# Editing an antibody Fv against a DinB-like protein

The target was a DinB-like domain-containing protein from Planctomycetota, possibly a single domain of a longer chain. Its site spanned several helices and neighbouring loops and short strands, mixing basic side chains, histidines and hydrophobic patches.

Target sequence: MKRSEAFSIQEEADFLQALLQEIESVCQDFQQISQADPKISGWSVGQHCEHILKADRLNLRAIRVLLEGGGEPVQEEQAPHPILKVGVIPRGVAEAPRFVLPKGSPDQEQLGILVQRVLTDWNEIRNQVLQSGKAESGESRRGISHHELGLLDIVSWVRFARIHTEHHLIIIRAIRGTIA

Starting Fv: VH: QVQLLESGGKLVKPGGSLRLSCAASGFDFEDYSMIWIRQAPGKGLEWISYINDDGSRIIYADSLMGRFTISRDNAKNSLYLQMNSLRTEDTAVYYCAREGSSDNPDVTADDAIDHWGQGTLVTVSS VL: DIVMTQSPLSLPVTPGEPASISCRSSQSSSSFFAPANLEWYLQKPGQSPQLLIYLLLVRFSGVPDRFSGSGSGTDFTLKISRVEAEDAGVYYCMQEWGQRDTFGGGTKVEIK

Co-folded model of the target and the binder:
């Protein structure tokens, strides 16, 4: 059965903000970032954090380009990709592209710098994202292609960033709960 | 001023070996990923190998079939490509290239190939 | 590996006219984790390649605003709004969402 409720840009942005703050907290604790459980994932907590932050850095850059008037017109007749519609990425469905893969060993100092860059980038655009999502109309809406999900507008990019960030945080929480 | 200077290209016989070097200057080499790309005479570009900033991640194109080895020496600001069992189809200009670092949060680089060397010609002929 | 197919192979253009170069991937991706990382490079005659566009549509520093990238799914386009003599050369797309990066076959832009 299709979920028919519209997703709020306010709710997605608030959720993404909270998830990024959780990652920041995790990255401040060396013992946490070193934790791993091969039964759950081939990556450590720190590697998941690095991957999330690398991917979000790119996702936020795409959103910034849209805010600056880039991208292509969005066709109103396209149904959202099932992942955006359902709001969950299944485990084991895809591999991460090379440029968002984590290094072999966690580095707390580098993770700390990376999380602050991502938070800074998000904080710089957040209010514009909220205003743009509330004011968008059909033909004025623009998008940037995601290689799997197709052409995504600002709201869809924020929702994807939140879905992806949450996906890996669920794995992080499982690893940490197994060891705690 | 970023500079990438390849060397070591020469004429070799099929089955031979050759080591290419790339000297880097004008940037913090240890903060960047490095790539070898080749271009056969009159042909297009072929991505062949990648090494990240600390050497912990290495990737090769399938076409190499284990005949080439990428390495780096960050103390010497140098990138290397060891080529073994050379074939005539390996004849190309070999480019050393820098990738904007996705692995280094200190760099506001984008993850694209933003600087290329001049290339060094390898000719494999009997 | 992902095959990148460019068209046309050769594109003669009158100065001041627009140009459009197509790049198509053999598959969209097995990855859900990032925006499409598609790049465009120009190799001018006798020179090394140079970066024009990355992340599908972001112009590299110093690249004129007459260059623009677009696309979705498996179909990508580089447009030059008004071609200038210095734009002559071979244009390559490159994908970075597969396990290994791959270039397109190239499109030679010739100024008539």
């Amino acid at each position: 059965m299709k979920r028919s409720e519209a997703f709020s840009i306010q709710e997605e942005a608030d959720f993404l903000q909270a998830l990024l703050q959780e990652i920041e907290s995790v990255c401040q604790d060396f013992q946490q970032i070193s934790q791993a459980d091969p039964k759950i994932s081939g990556w450590s907590v720190g590697q998941h954090c690095e991957h999330i932050l690398k991917a979000d850095r790119l996702n936020l850059r795409a959103i910034r380009v849209l805010l600056e008037g880039g991208g292509e017109p969005v066709q109103e007749e396209q149904a959202p990709h099932p992942i955006l519609k359902v709001g969950v990425i299944p485990r084991g469905v895809a591999e991460a592209p090379r440029f968002v893969l984590p290094k072999g060993s966690p580095d707390q100092e580098q993770l700390g710098i990376l999380v602050q860059r991502v938070l800074t980038d998000w904080n710089e655009i957040r209010n514009q994202v909220l205003q743009s999502g509330k004011a968008e109309s059909g033909e004025s809406r623009r998008g940037i292609s995601h290689h799997e999900l197709g052409l995504l507008d600002i709201v869809s990019w924020v929702r994807f960033a939140r879905i992806h960030t949450e996906h890996h945080l669920i794995i992080i929480r499982a690893i940490r709960g197994t060891i705690a | 001023q970023v500079q990438l200077l390849e060397s070591g290209g020469k004429l070799v016989k099929p089955g031979g070996s050759l080591r290419l070097s790339c000297a880097a200057s004008g940037f913090d080499f240890e903060d960047y990923s490095m790539i070898w790309i080749r271009q056969a005479p009159g042909k297009g570009l072929e991505w062949i190998s990648y090494i990240n900033d600390d050497g912990s991640r290495i990737i090769y194109a399938d076409s190499l079939m284990g005949r080439f080895t990428i390495s780096r020496d960050n103390a010497k600001n140098s990138l290397y490509l060891q080529m073994n069992s050379l074939r005539t189809e390996d004849t190309a200009v070999y480019y050393c290239a820098r990738e904007g670092s996705s692995d280094n949060p200190d760099v506001t680089a984008d993850d694209a190939i933003d600087h290329w060397g001049q290339g060094t010609l390898v000719t494999v002929s009997s | 590996d992902i095959v990148m197919t460019q068209s046309p192979l050769s594109l003669p253009v009158t100065p001041g006219e627009p140009a459009s170069i197509s790049c198509r991937s053999s598959q969209s991706s097995s990855s859900f984790f990032a925006p499409a990382n598609l790049e465009w490079y120009l190799q001018k005659p006798g020179q090394s390649p140079q970066l024009l566009i990355y992340l599908l549509l972001v112009r590299f520093s110093g690249v004129p605003d007459r260059f623009s990238g677009s696309g979705s799914g498996t179909d990508f386009t580089l447009k030059i709004s008004r071609v200038e003599a210095e734009d002559a050369g071979v244009y390559y797309c490159m994908q970075e969402w597969g396990q290994r990066d791959t270039f397109g076959g190239g499109t030679k832009v010739e100024i008539k």

Every structure and binding outcome here was computed rather than measured. Residues are numbered sequentially along each chain; binder residues are labelled heavy or light, and all others belong to the target. Each round was compared with the parent sequence, the best design up to that point.

## Round 1: arginine in place of light Ser28, leucine in place of light Asp101

With these edits, the binder was predicted to grip the target more loosely than the parent sequence, which was kept. Light Ser28 had only grazed His147, whereas light Asp101 had formed a salt bridge with Arg98, which leucine cannot do. That loss may have mattered, but the variant could not be placed reliably.

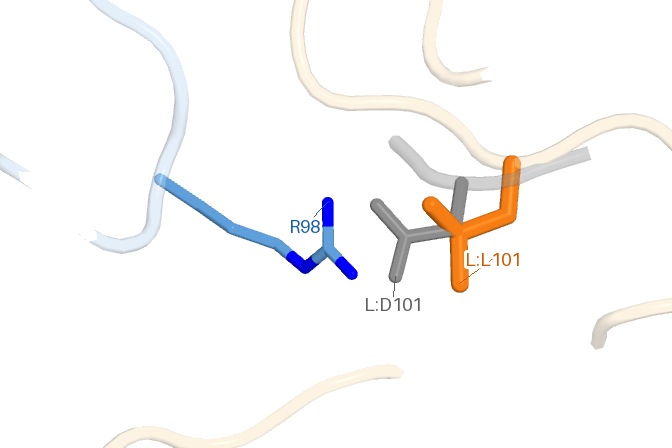
Leucine in place of light Asp101 beside Arg98, with the old side chain gray, the new one orange and target residues blue. In every panel, a dashed line is a polar contact in that particular model; the text goes by what most predictions agree on, which may be fewer bonds.

## Round 2: alanine in place of heavy Ile59, serine in place of heavy Glu99

Modelling suggested essentially unchanged binding, and the edits were not adopted. Both smaller residues lost hold of Arg98, removing a packing contact and a salt bridge. Heavy Arg57 now packed against it and heavy Asp111 paired with its charge, perhaps compensating.

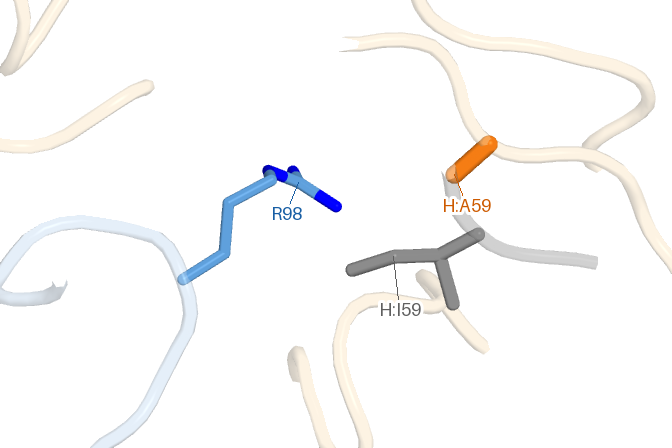
Alanine in place of heavy Ile59, with Arg98.

## Round 3: glycine in place of heavy Ser102, glutamate in place of light Ala34

The computed outcome was negative for binding, so the parent sequence stood. Both original residues had rested against Phe99, and heavy Ser102 had hydrogen-bonded to its backbone. No dependable pose emerged, but removing a hydroxyl and bringing charge beside an aromatic ring were both plausible costs.

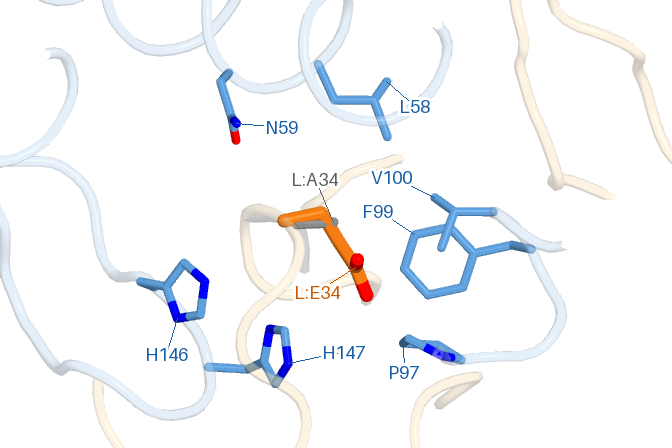
Glutamate in place of light Ala34, with Leu58, Pro97, Phe99 and His147.

## Round 4: leucine in place of light Ser29, tryptophan in place of light Phe33

In this binder, the pair sharply reduced predicted binding and was discarded. Light Ser29 had lain against His147, and light Phe33 among His51, His164 and the Glu95–Pro97 loop. Larger side chains may have crowded these spaces, although the pose was too uncertain to tell.

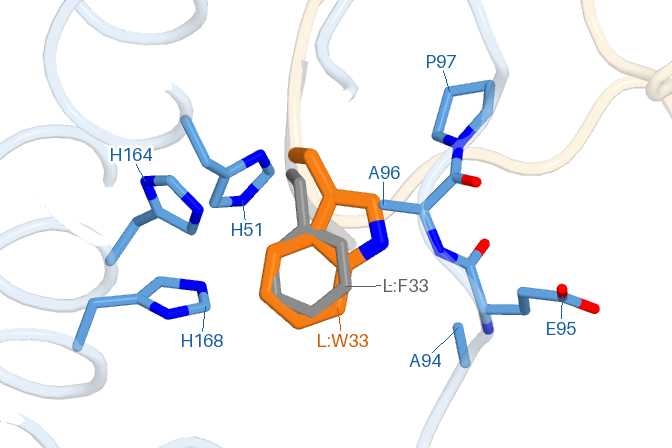
Tryptophan in place of light Phe33, with His51, Pro97, His164 and His168.

## Round 5: tyrosine in place of heavy Asp103, aspartate in place of heavy Asn104, serine in place of heavy Pro105

In terms of predicted binding, this was an improvement, and it became the parent sequence. Heavy Asp103 had formed a salt bridge with Lys54 but sat near the like-charged Glu50. Tyrosine hydrogen-bonded to both and packed on Gln110 and Leu114, surface previously covered by heavy Pro105. Heavy Asp104 gained a backbone hydrogen bond to Arg117, against which heavy Ser105 packed. A neutral ring with a hydroxyl plausibly suited this mixed surface, though no edit was tested alone.

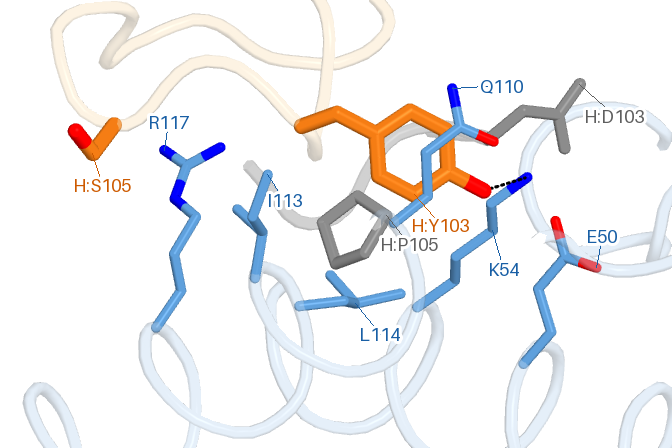
Tyrosine in place of heavy Asp103 and serine in place of heavy Pro105, with the old binder laid onto the new pose, near Glu50, Lys54, Leu114 and Arg117.

## Round 6: tyrosine in place of heavy Ile35, glycine in place of light Ser29, arginine in place of light Phe32

Once these edits were made, the modelled grip loosened, and they were dropped. The tyrosine hydrogen-bonded to Arg98, the glycine backbone to His147, and the arginine formed a salt bridge with Glu148. However, light Phe32's packing on Ile83, Val93, Leu149 and Phe160 vanished. The polar gains probably could not repay that lost hydrophobic contact.

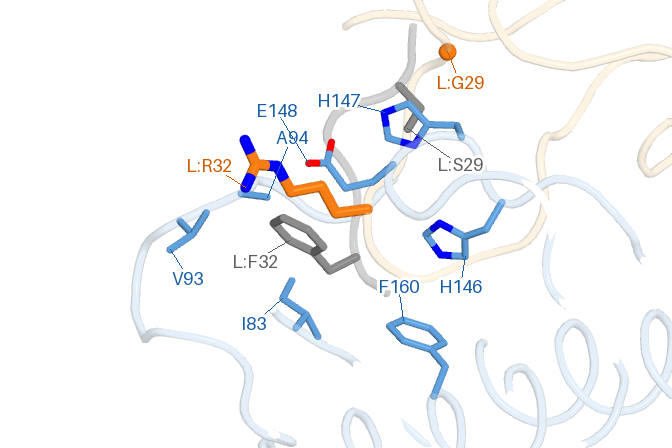
Arginine in place of light Phe32 and glycine in place of light Ser29, with Ile83, Val93, His147, Glu148 and Phe160.

## Round 7: proline in place of heavy Ser101, alanine in place of light Leu57

The prediction pointed to poorer binding, leaving the parent sequence unchanged. Heavy Ser101's backbone bond to Arg117 disappeared, as did light Leu57's packing on Val65 and Ile144, which alanine was probably too short to reach. The pose also shifted, and heavy Asp53 lost its salt bridge with Lys103.

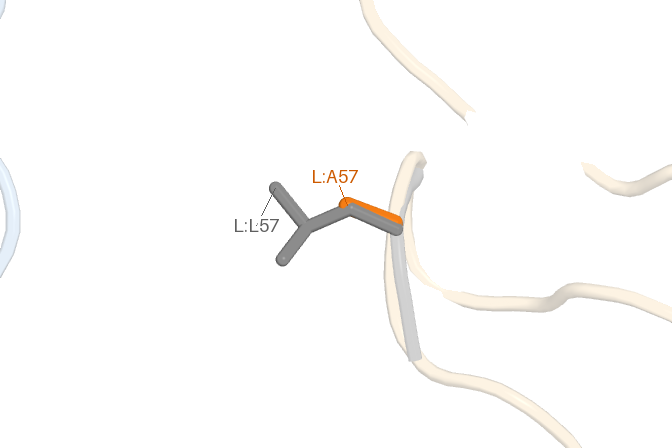
Alanine in place of light Leu57, with the old binder laid onto the new pose and no target residue close enough to draw.

## Round 8: histidine in place of heavy Tyr103, alanine in place of light Tyr54

Against the parent sequence, the computed outcome was strongly negative, and neither edit was kept. Heavy Tyr103 had spanned Glu50, Lys54, Gln110 and Leu114, while light Tyr54 had packed on Arg61. Both replacements offered less reach and surface, a possible cause that could not be checked without a reliable pose.

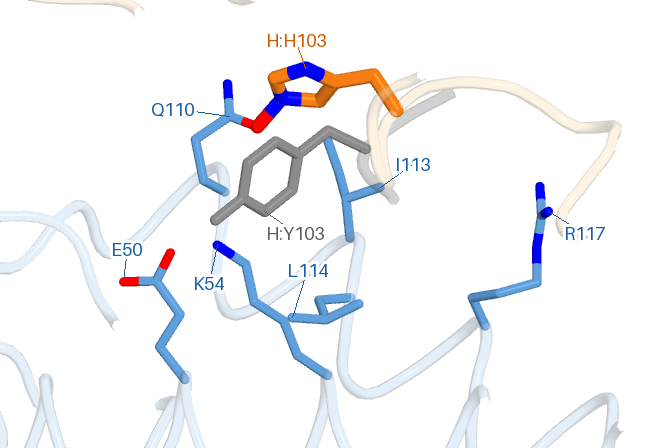
Histidine in place of heavy Tyr103, with Glu50, Lys54, Gln110 and Leu114.

## Round 9: tryptophan in place of heavy Glu99, tyrosine in place of heavy Ser101, glycine in place of light Ser31

These edits greatly reduced predicted binding and were set aside. Tryptophan packed on Arg98 without the former salt bridge, and tyrosine exchanged a backbone bond to Arg117 for packing on Lys54 and Lys103. Glycine traded contact with Pro97 for a backbone bond to His147. Heavy Ser102 and heavy Asp104 also lost their bonds to Arg117, suggesting that the added bulk disturbed CDR-H3.

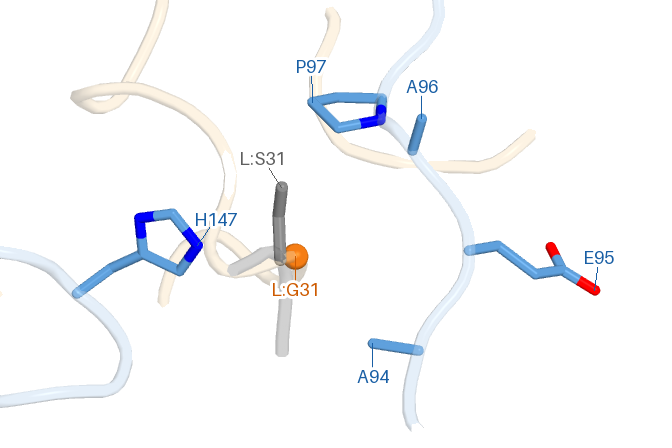
Glycine in place of light Ser31, with Ala94 to Pro97 and His147.

## Round 10: aspartate in place of heavy Tyr103, asparagine in place of heavy Asp104

For predicted binding, this partial reversion was a large step backward and was not retained. It removed the tyrosine's contacts and altered the residue whose backbone had bonded to Arg117, leaving no trustworthy pose. Heavy Ser105 remained, so it apparently could not deliver the gain of round 5 by itself.

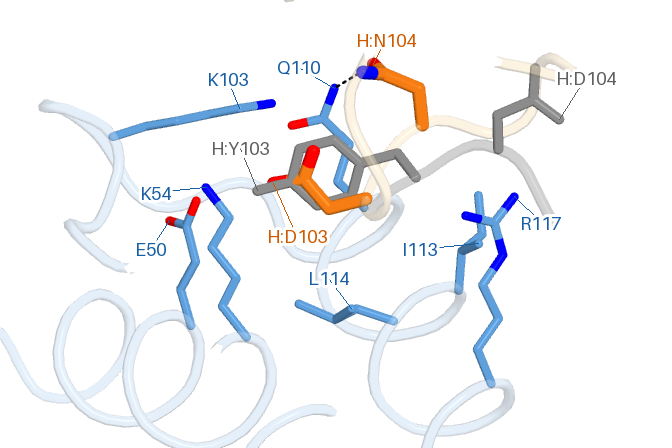
Aspartate in place of heavy Tyr103 and asparagine in place of heavy Asp104, with Glu50, Lys54, Leu114 and Arg117.

## Round 11: phenylalanine in place of heavy Asp104, asparagine in place of light Ser29

So edited, the binder was expected to hold the target far more loosely, and the parent sequence stayed. The original residues had contacted Arg117 and His147, respectively. The variant had no credible pose, so contacts did not explain the size of the loss.

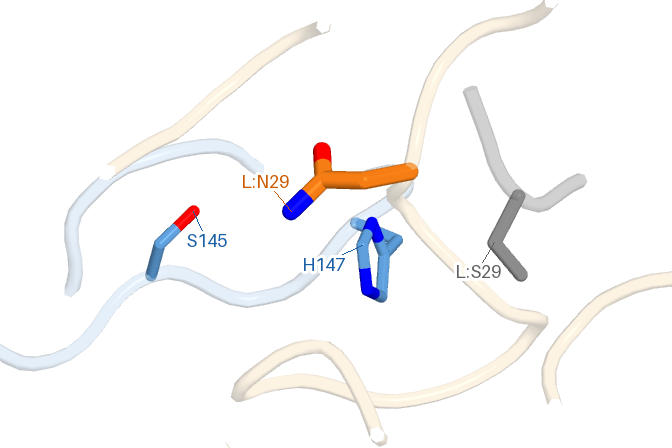
Asparagine in place of light Ser29, with the variant laid onto the earlier design's pose, beside Ser145 and His147.

## Round 12: glutamate in place of heavy Asp53, valine in place of heavy Asp54, threonine in place of heavy Tyr103

Modelling suggested much poorer binding, and the edits were rejected. Glutamate kept the charge of heavy Asp53 but not its salt bridge with Lys103, while heavy position 54 only brushed that lysine before and after. Threonine merely grazed Gln110, Ile113 and Arg117, consistent with a need for the tyrosine's length.

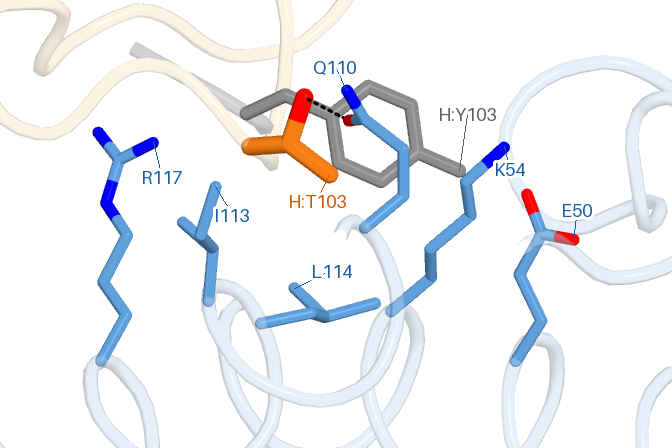
Threonine in place of heavy Tyr103, with Glu50, Lys54, Gln110, Ile113 and Arg117.

## Round 13: serine in place of heavy Asp106, glutamate in place of light Phe33

The computed outcome was positive for binding, and this variant became the parent sequence. Light Phe33 had simply packed against His51 and His164; glutamate hydrogen-bonded to both while still lying against Ala96. Histidines can donate hydrogen bonds to a carboxylate, making this the likelier source of the gain. Heavy position 106 made no steady contact either way, though an indirect effect remained possible.

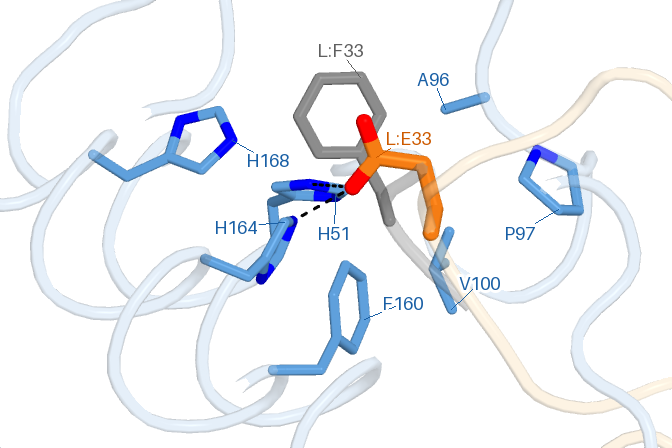
Glutamate in place of light Phe33, with His51, Ala96, Pro97 and His164.

## Round 14: leucine in place of heavy Asp110, glycine in place of heavy Asp111

In this binder, the pair boosted predicted binding and was carried forward. Heavy Asp110's salt bridge with Arg57 gave way to leucine packing on Arg57, Leu58, Arg61 and Phe99, while glycine largely relinquished heavy Asp111's contact with Phe99. Several CDR-H3 backbone bonds were also rearranged. Arginine stems are nonpolar, so this basic-looking patch may have suited a hydrophobic partner.

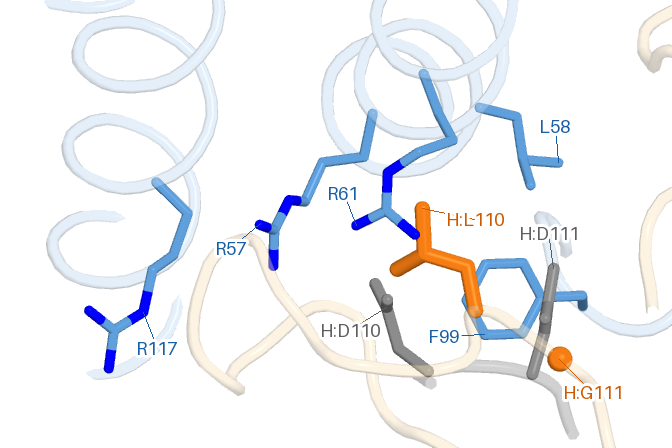
Leucine in place of heavy Asp110 and glycine in place of heavy Asp111, with Arg57, Leu58, Arg61 and Phe99.

## Round 15: leucine in place of heavy Val107, glycine in place of light Gln99

In terms of predicted binding, this was neither a gain nor a loss, so the parent sequence remained. Leucine, like valine, scarcely reached Arg61. Glycine gave up packing on Arg98 and Leu101 but kept the backbone bond to Arg98, suggesting that the glutamine side chain contributed little.

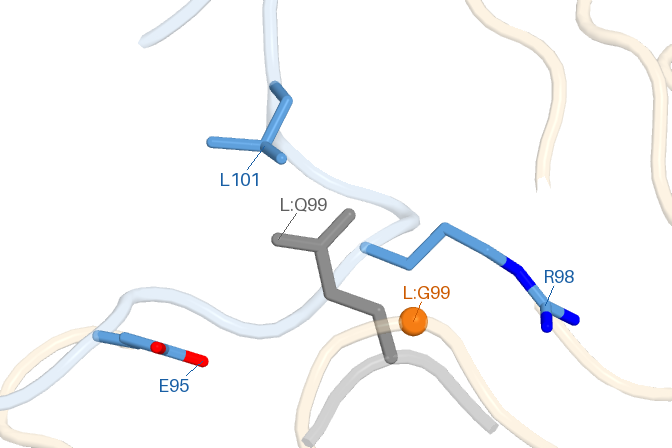
Glycine in place of light Gln99, with Glu95, Arg98 and Leu101.

## Round 16: threonine in place of light Ala36, glycine in place of light Gln99

With these edits, the binder was predicted to grip about as tightly as the parent sequence, which was retained. Threonine preserved the backbone pairing with Ser145 and added hydrogen bonds to Ser145 and His147, while glycine again kept only its backbone bond to Arg98. The new bonds may merely have replaced bonds to water or offset the lost packing.

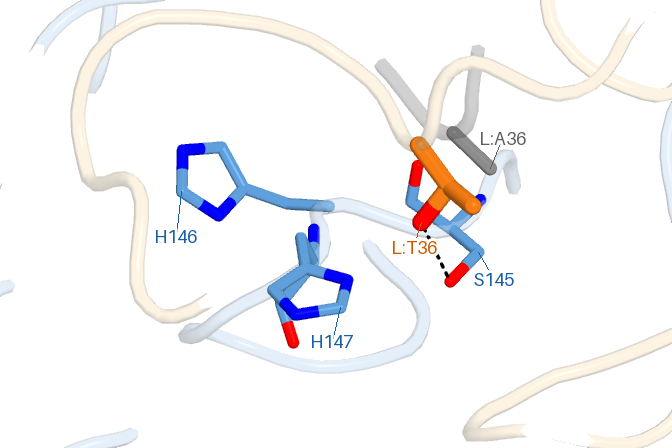
Threonine in place of light Ala36, with Ser145, His146 and His147.

## The final design

The best design came from round 14 and combined the edits of rounds 5, 13 and 14. It was predicted to bind far better than the starting Fv, with a confidently modelled interface.

Final Fv: VH: QVQLLESGGKLVKPGGSLRLSCAASGFDFEDYSMIWIRQAPGKGLEWISYINDDGSRIIYADSLMGRFTISRDNAKNSLYLQMNSLRTEDTAVYYCAREGSSYDSSVTALGAIDHWGQGTLVTVSS VL: DIVMTQSPLSLPVTPGEPASISCRSSQSSSSFEAPANLEWYLQKPGQSPQLLIYLLLVRFSGVPDRFSGSGSGTDFTLKISRVEAEDAGVYYCMQEWGQRDTFGGGTKVEIK

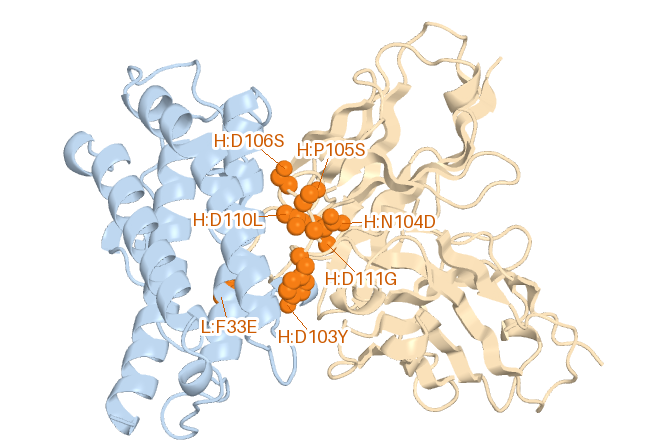
The final complex, with the target pale blue, the binder pale orange and side chains that differ from the start as orange spheres.

## What the target wanted from a binder

Although edits were always tested in combination, the predictions favored hydrophobic packing supported by well-placed polar groups. In the heavy chain, they favored tyrosine at 103, finally packed on Gln110, Ile113 and Leu114 and hydrogen-bonded to Lys103, and leucine at 110 against Leu58, Phe99 and the arginine stems. The intervening loop, including heavy Asp104, offered its backbone to Arg57, Arg61 and Arg117.

In the light chain, they favored an aromatic ring at 32 against Ile83, Val93 and Phe160, a carboxylate at 33 for His51 and His164, and leucine at 57 against Val65 and Ile144. Acidic partners remained at Arg98 (heavy Glu99 and light Asp101) and Lys103 (heavy Asp53), although heavy Glu99 appeared replaceable when another acid stepped in.

The predictions disfavored variants that shortened heavy Tyr103, put charge at light 32, trimmed light Leu57, or added bulk at heavy 101, heavy 104, light 29 or light 33. Extra hydrogen bonds did not by themselves guarantee better predicted binding.